Engineer: The target is peptide methionine sulfoxide reductase from Croceibacter.

Target sequence: MQLKQLIDSIPKGFSKTVYKSQTYSLIKTTYNTGDSIKIFAEELGGTDVISANIYSLNSNYILKPCEMPKQKVLNFLNHKQDF

Starting minibinder: MSKLQRQVLNVLRSLAREYGASEKQRKILFANGPEVMRLLREFEEAKRSGLSNEKLLEIIERIFDALEEPVKGDAKLKKVVEDAQDRIIKLLNQ

Co-folded model of the target and the binder:
């Protein structure tokens, strides 16, 4: 439920956010009528990347990080500050 | 083999063909095949037994981990697995 709220709050497509005092581009892409979601964020002017797939079962989400720790993605989602 | 197991195998075979996976790549893609088949049976049993969505999601995560692990070093196979997971999640929601 908390993960669902964090993901659902992200606008579809491109947005910008602030994390650890750095601006990140953030892209949310939806597939299969929302059953699959991709999140991709890049630190502007730096090298940090956040990448994960999210899958939905009965309105519950699972987070599948793309070659990074799950906690790294969760920290970003929980602590980013939207413009 | 259950209907779900057969459907999942068909998705993987179809996408491997669509992406032009080599014989070696197909062996890699199916390296965890027995584990995936076992976990699909576990998912079916859990669903039949009325286990919580949290428990069902735990099994799905294990299925997806098993699909991802052998392909981590192959860009084409990563795309095959990603596309497969999109289709598999719909099957698991049925």
């Amino acid at each position: 439920m908390q993960l669902k709220q964090l993901i659902d709050s992200i606008p579809k497509g491109f947005s910008k956010t602030v994390y650890k005092s750095q601006t990140y581009s953030l892209i949310k892409t939806t597939y299969n009528t929302g059953d699959s979601i991709k999140i991709f964020a890049e630190e502007l002017g730096g090298t940090d990347v956040i990448s994960a797939n999210i899958y939905s079962l009965n309105s519950n989400y699972i987070l599948k990080p793309c070659e990074m720790p799950k906690q790294k993605v969760l920290n970003f989602l929980n602590h980013k500050q939207d413009f | 083999m259950s209907k779900l197991q057969r459907q999942v195998l068909n998705v993987l075979r179809s996408l491997a063909r669509e992406y032009g996976a080599s014989e070696k790549q197909r062996k890699i893609l199916f390296a965890n095949g027995p584990e995936v088949m076992r976990l699909l049976r576990e998912f079916e049993e859990a669903k039949r037994s009325g286990l919580s969505n949290e428990k069902l999601l735990e099994i799905i995560e294990r299925i997806f981990d098993a699909l991802e692990e052998p392909v981590k070093g192959d860009a084409k196979l990563k795309k095959v697995v990603e596309d497969a997971q999109d289709r598999i999640i719909k099957l698991l929601n049925q």

Analyst: All structures and binding effects here are computed estimates, untested by experiment.

Engineer: I can only afford mutants that improve binding. Does I60Y with F64M qualify? Binder Ile60 packs against target Leu57 and Ile62, and binder Phe64 against target Tyr55 and Lys64.

Analyst: It doesn't; predicted binding falls sharply. No reliable complex emerges. Tyrosine may crowd the interface, or methionine may poorly replace the ring.

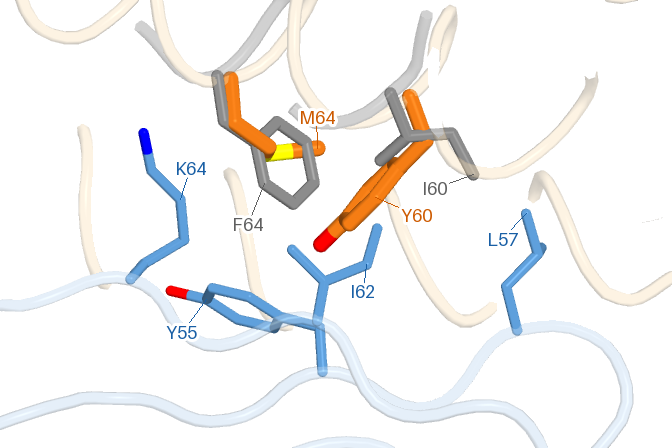
I60Y and F64M near target Tyr55, Leu57, Ile62 and Lys64, with old side chains gray, new ones orange and target residues blue. Dashes in these pictures mark polar contacts in a single prediction; the text counts only contacts that most of the models share.

Engineer: Binder Asn53 hydrogen-bonds to target Asn58, and binder Asp65 forms a salt bridge with target Lys64. Assume N53T and D65Q go in. Is binding predicted to drop?

Analyst: No, it's predicted to stay about level, so the baseline stands. Threonine keeps the hydrogen bond and meets target Asn60, perhaps offsetting the lost salt bridge.

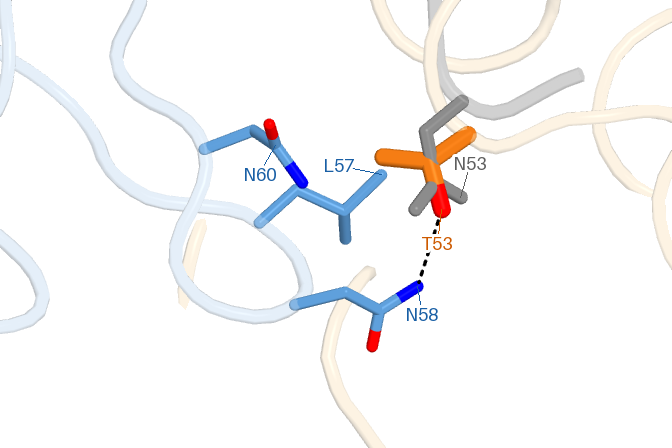
N53T beside target Leu57, Asn58 and Asn60.

Engineer: How does D65S with D86P stack up against the baseline? Binder Asp65 has that salt bridge, while binder Asp86 hydrogen-bonds to target Ser36 and, through a backbone contact, Asn32.

Analyst: Far behind in predicted binding, with no dependable pose. Proline could distort the binder's fourth helix, though the serine may contribute too.

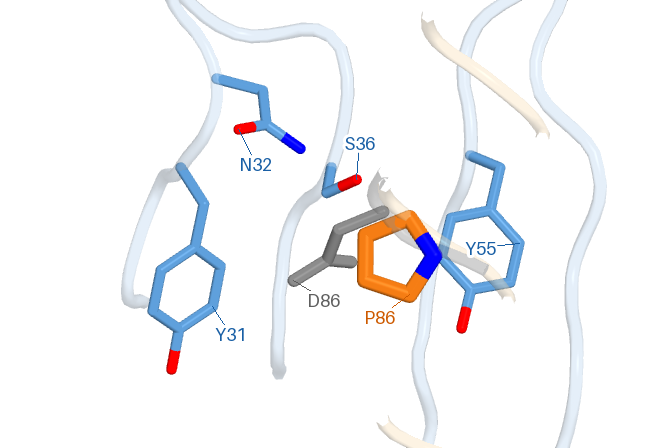
D86P near target Tyr31, Asn32 and Ser36.

Engineer: Does I60V with N93W qualify as an improvement? Binder Ile60 touches target Leu57 and Ile62; binder Asn93 hydrogen-bonds to the backbone of target Ser56 and Asn58.

Analyst: It doesn't; expected binding is much weaker. The binder's placement is uncertain, but bulky tryptophan probably cannot reproduce the small amide's hydrogen bonds. Valine's share is unknown.

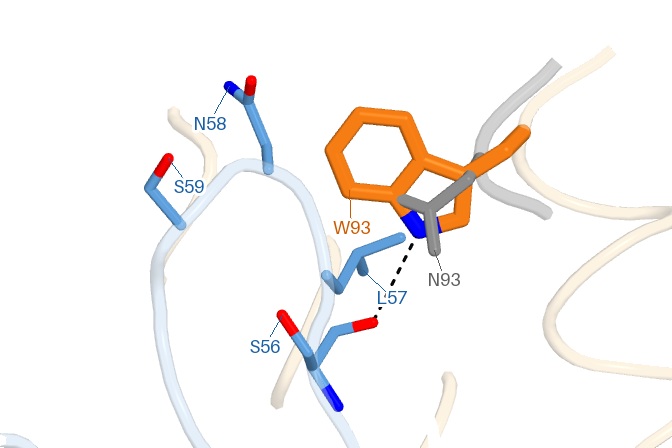
N93W beside target Ser56, Leu57 and Asn58.

Engineer: Suppose D65Y alone replaces the aspartate paired with target Lys64. Does predicted binding drop?

Analyst: Yes, it's predicted to drop, and no convincing pose remains. Glutamine was tolerated here alongside N53T, so tyrosine's bulk may matter more than the missing charge.

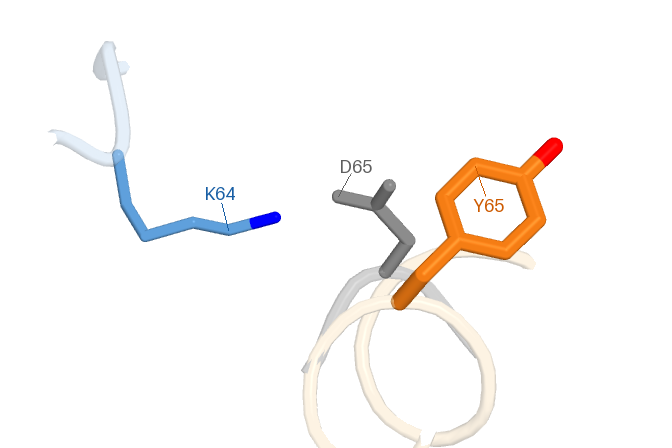
D65Y next to target Lys64.

Engineer: How does I60W with K72Y compare? Binder Ile60 rests on target Leu57 and Ile62, while binder Lys72 only grazes target Glu67.

Analyst: Its modeled binding is far behind the baseline's. There are no trustworthy contacts to read, though tryptophan may be too large for position 60.

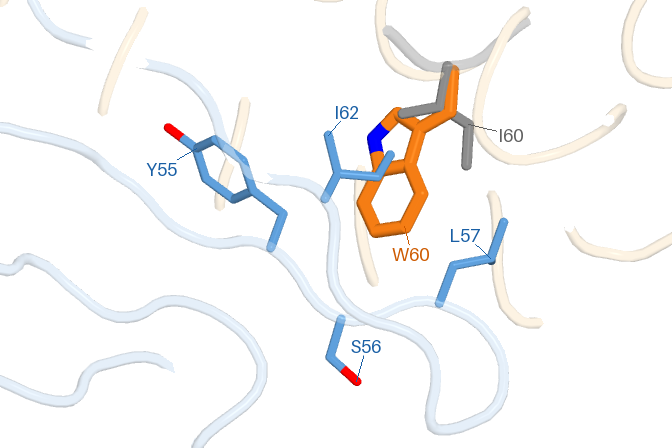
I60W near target Tyr55, Leu57 and Ile62.

Engineer: Binder Lys90, in the fourth helix, lies against target Asn32. Does K90Q earn a place in my budget?

Analyst: It does; predicted binding rises, and this becomes the baseline. Glutamine touches the same residue, so contacts don't explain the gain. A neutral amide may suit this polar spot better.

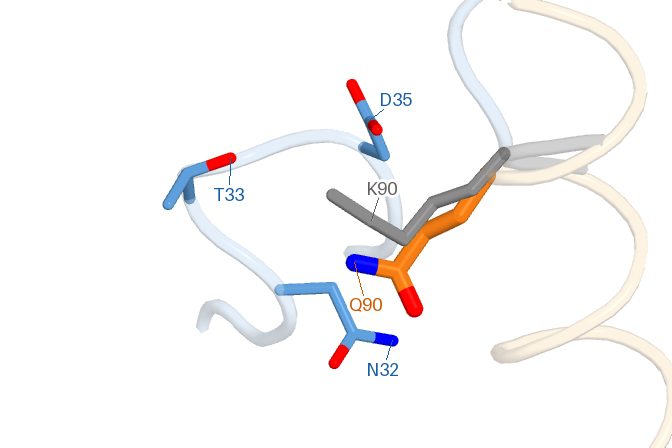
K90Q beside target Asn32, Thr33 and Asp35.

Engineer: Assume we add A75P and K78R. Binder Ala75 has no steady target contact, and binder Lys78 pairs with target Glu67. Should binding fall?

Analyst: No, it's predicted to hold roughly steady, and neither change is kept. Arginine preserves the salt bridge and proline makes no lasting contact, which probably explains the tie.

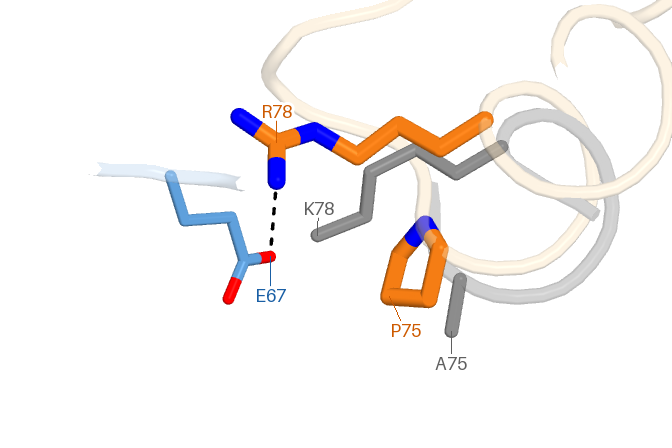
K78R and A75P with target Glu67.

Engineer: Where does F64L with L92I stand against the baseline? Binder Phe64 leans on target Tyr55, and binder Leu92 just brushes target Leu57.

Analyst: Behind it in predicted binding. The new leucine contacts target Tyr55 and Lys64, and the isoleucine engages target Leu57, which binder Leu56 no longer does. Losing the aromatic ring or putting a beta-branched residue in the helix could be responsible.

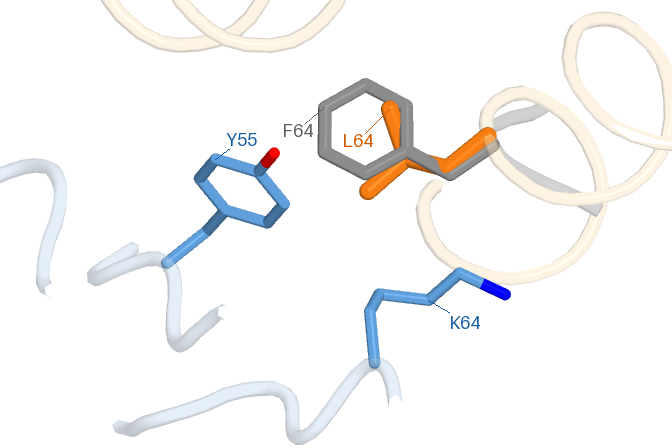
F64L near target Tyr55 and Lys64.

Engineer: Is D86Y with N93L worth paying for? Binder Asp86 hydrogen-bonds to target Asn32 and Ser36, and binder Asn93 to the target backbone at Ser56 and Asn58.

Analyst: No; computed binding drops steeply, leaving no credible pose. Both changes put larger, greasier side chains at polar contacts, probably disrupting hydrogen bonds.

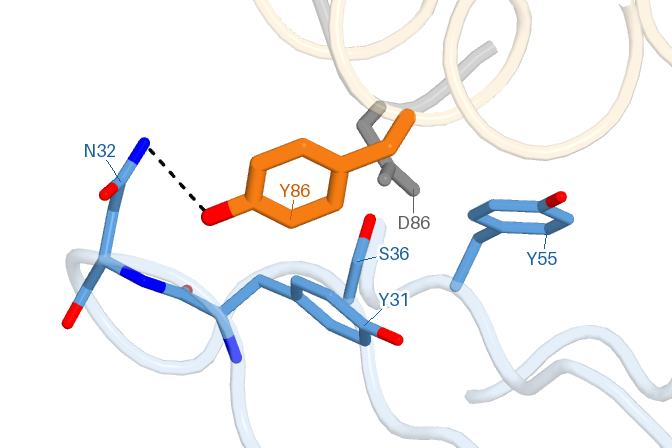
D86Y near target Tyr31, Asn32 and Ser36.

Engineer: Suppose I60A and K78R go in, replacing the isoleucine on target Leu57 and Ile62 and the lysine on target Glu67. Is a drop expected?

Analyst: No, predicted binding rises greatly, and both changes join the baseline. Alanine hardly reaches either old partner, but binder Phe43 and Ile89 now contact target Leu57, while binder Leu56 lets go. Arginine keeps the salt bridge. Since K78R made little difference alongside A75P, alanine is the likelier cause, perhaps letting the helices settle around the target's leucine.

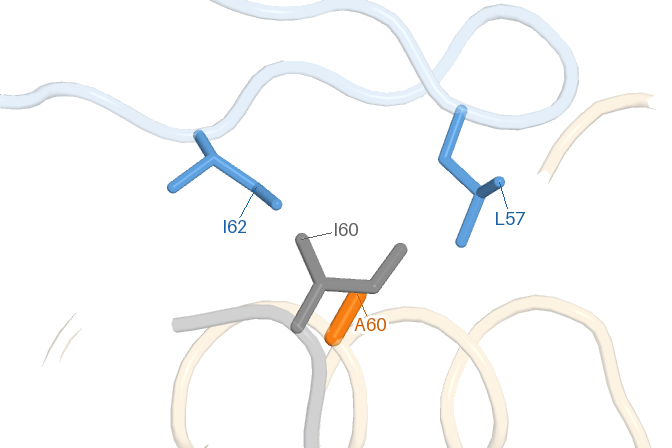
I60A beside target Leu57 and Ile62.

Engineer: How does L57A with Q85M measure up? Binder Leu57 contacts the target's Leu57, Asn60 and Ile62; binder Gln85 touches and hydrogen-bonds to target Tyr55.

Analyst: Ahead in predicted binding, so both carry forward. Alanine retains only target Leu57, and methionine lies against target Tyr55. Binder Asp86, Gln90 and Asn93 gain hydrogen bonds to target Tyr31, Asn32 and Asp35, respectively. Less bulk may improve seating, and methionine may suit the aromatic ring, but their effects aren't separated.

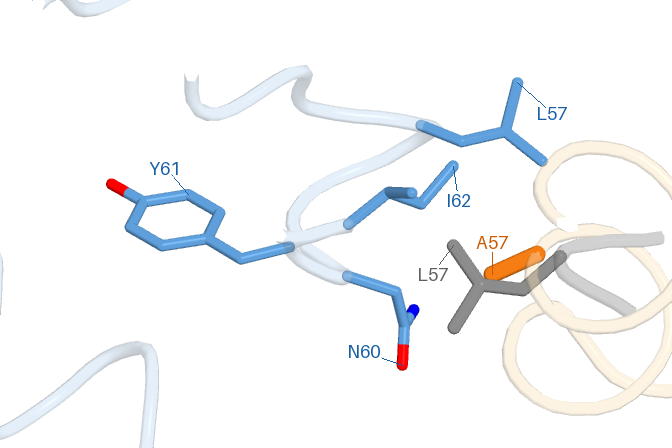
L57A near target Leu57, Asn60 and Ile62.

Engineer: Does I89L with L92I make the cut? Binder Ile89 sits against target Tyr55, Ser56 and Leu57, the last of which binder Leu92 skims.

Analyst: It doesn't; predicted binding is far weaker. The new leucine trades target Ser56 for Asp35, and the isoleucine presses on target Leu57. Binder Asp86 loses its bond to target Tyr31. Side-chain shape seems important here, though either change could be responsible.

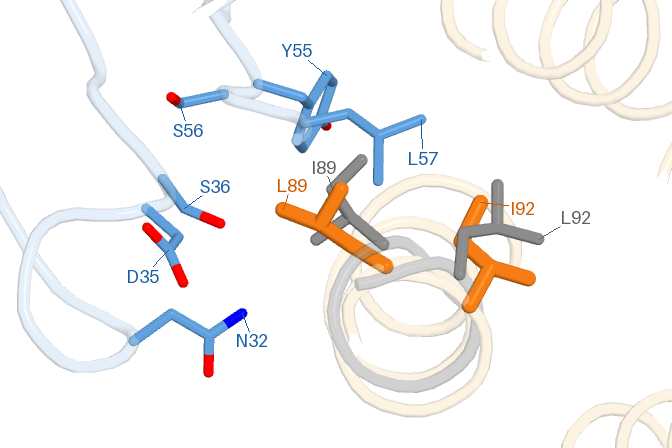
I89L and L92I near target Asp35, Tyr55, Ser56 and Leu57.

Engineer: Binder Ala57 touches target Leu57, and binder Glu68 bridges to target Lys64. With A57R and E68F, would binding decline?

Analyst: Yes, a large decline is predicted. Arginine lies along target Asn60, Tyr61 and Ile62 instead, and phenylalanine finds no steady partner. Binder Glu82 also loses its hydrogen bond to target Asn53. Added bulk and the missing salt bridge may both hurt.

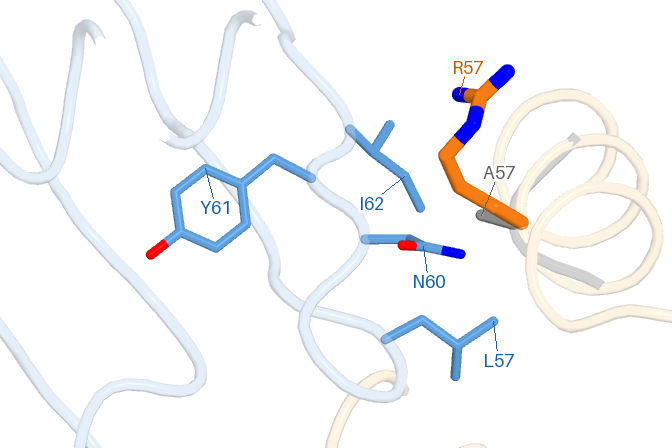
A57R beside target Leu57, Asn60, Tyr61 and Ile62.

Engineer: How does N53H with D86L fare against the baseline? Binder Asn53 rests on target Asn58; binder Asp86 hydrogen-bonds to target Tyr31, Asn32 and Ser36.

Analyst: It trails in modeled binding. Histidine keeps its contact, and leucine keeps the backbone bond with target Asn32. Leucine's side chain cannot hydrogen-bond to target Tyr31 or Ser36, a plausible cost.

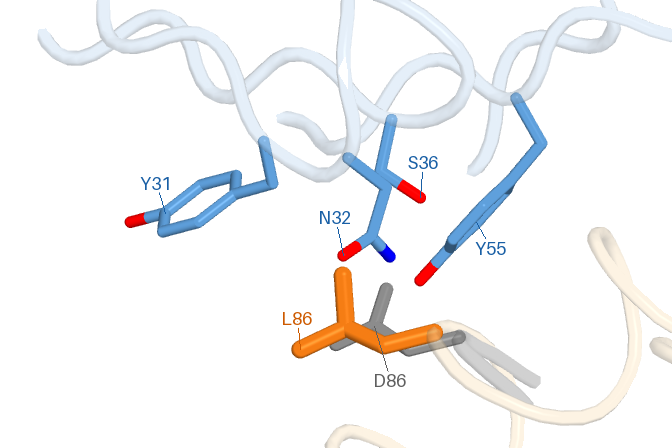
D86L near target Tyr31, Asn32 and Ser36.

Engineer: Does R78Q with D86E qualify for my budget? Binder Arg78 pairs with target Glu67, and binder Asp86 holds those same hydrogen bonds.

Analyst: It doesn't; predicted binding goes down. Glutamine loses the salt bridge, and glutamate touches target Tyr31 without the hydrogen bonds, perhaps because it is too long. Either loss could matter.

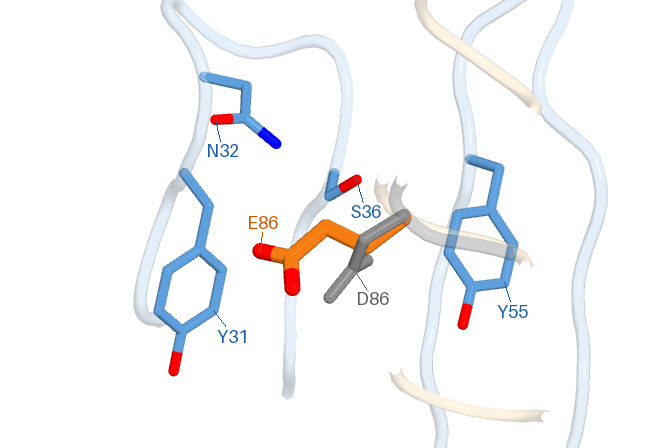
D86E near target Tyr31, Asn32 and Ser36.

Engineer: Which mutant ranks highest overall?

Analyst: The one carrying L57A, I60A, K78R, Q85M and K90Q. Its interface is confidently modeled, and its predicted binding is far better than the starting design's.

Its sequence: MSKLQRQVLNVLRSLAREYGASEKQRKILFANGPEVMRLLREFEEAKRSGLSNEKLAEIAERIFDALEEPVKGDAKLRKVVEDAMDRIIQLLNQ

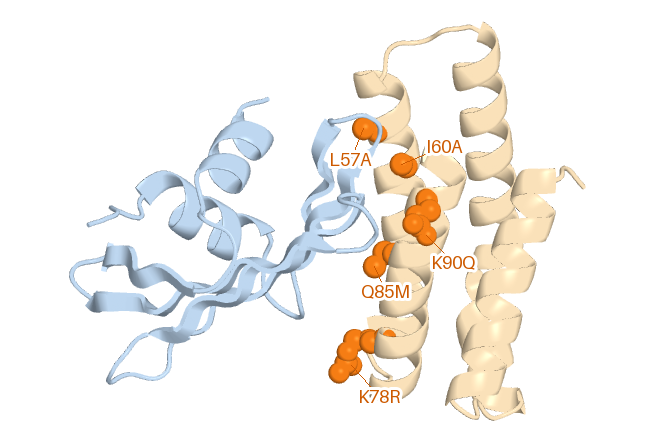
The final complex, with the target pale blue, the binder pale orange and side chains that differ from the start as orange spheres.

Engineer: What does this target want from a binder?

Analyst: The predictions favor hydrophobic cover over target Tyr55, Leu57 and Ile62, supplied by binder Phe43, Phe64, Met85 and Ile89, with small alanines at binder positions 57 and 60.

Around that patch, they favor polar groups of suitable reach: binder Asp86 for target Tyr31 and Ser36, binder Gln90 for target Asn32, and binder Asn93 for target Asp35 and the backbone at Ser56 and Asn58. Complementary charges complete the interface, with binder Glu61 facing target Lys70, binder Asp65 and Glu68 facing target Lys64, and a positive residue at binder position 78 facing target Glu67.

They disfavor aromatics at binder positions 60, 65 and 68, arginine at 57, replacing binder Phe64, Asp86 or Asn93, and exchanging leucine and isoleucine at 89 and 92. Apart from D65Y, those cautions rest on paired changes, so each position's share remains uncertain.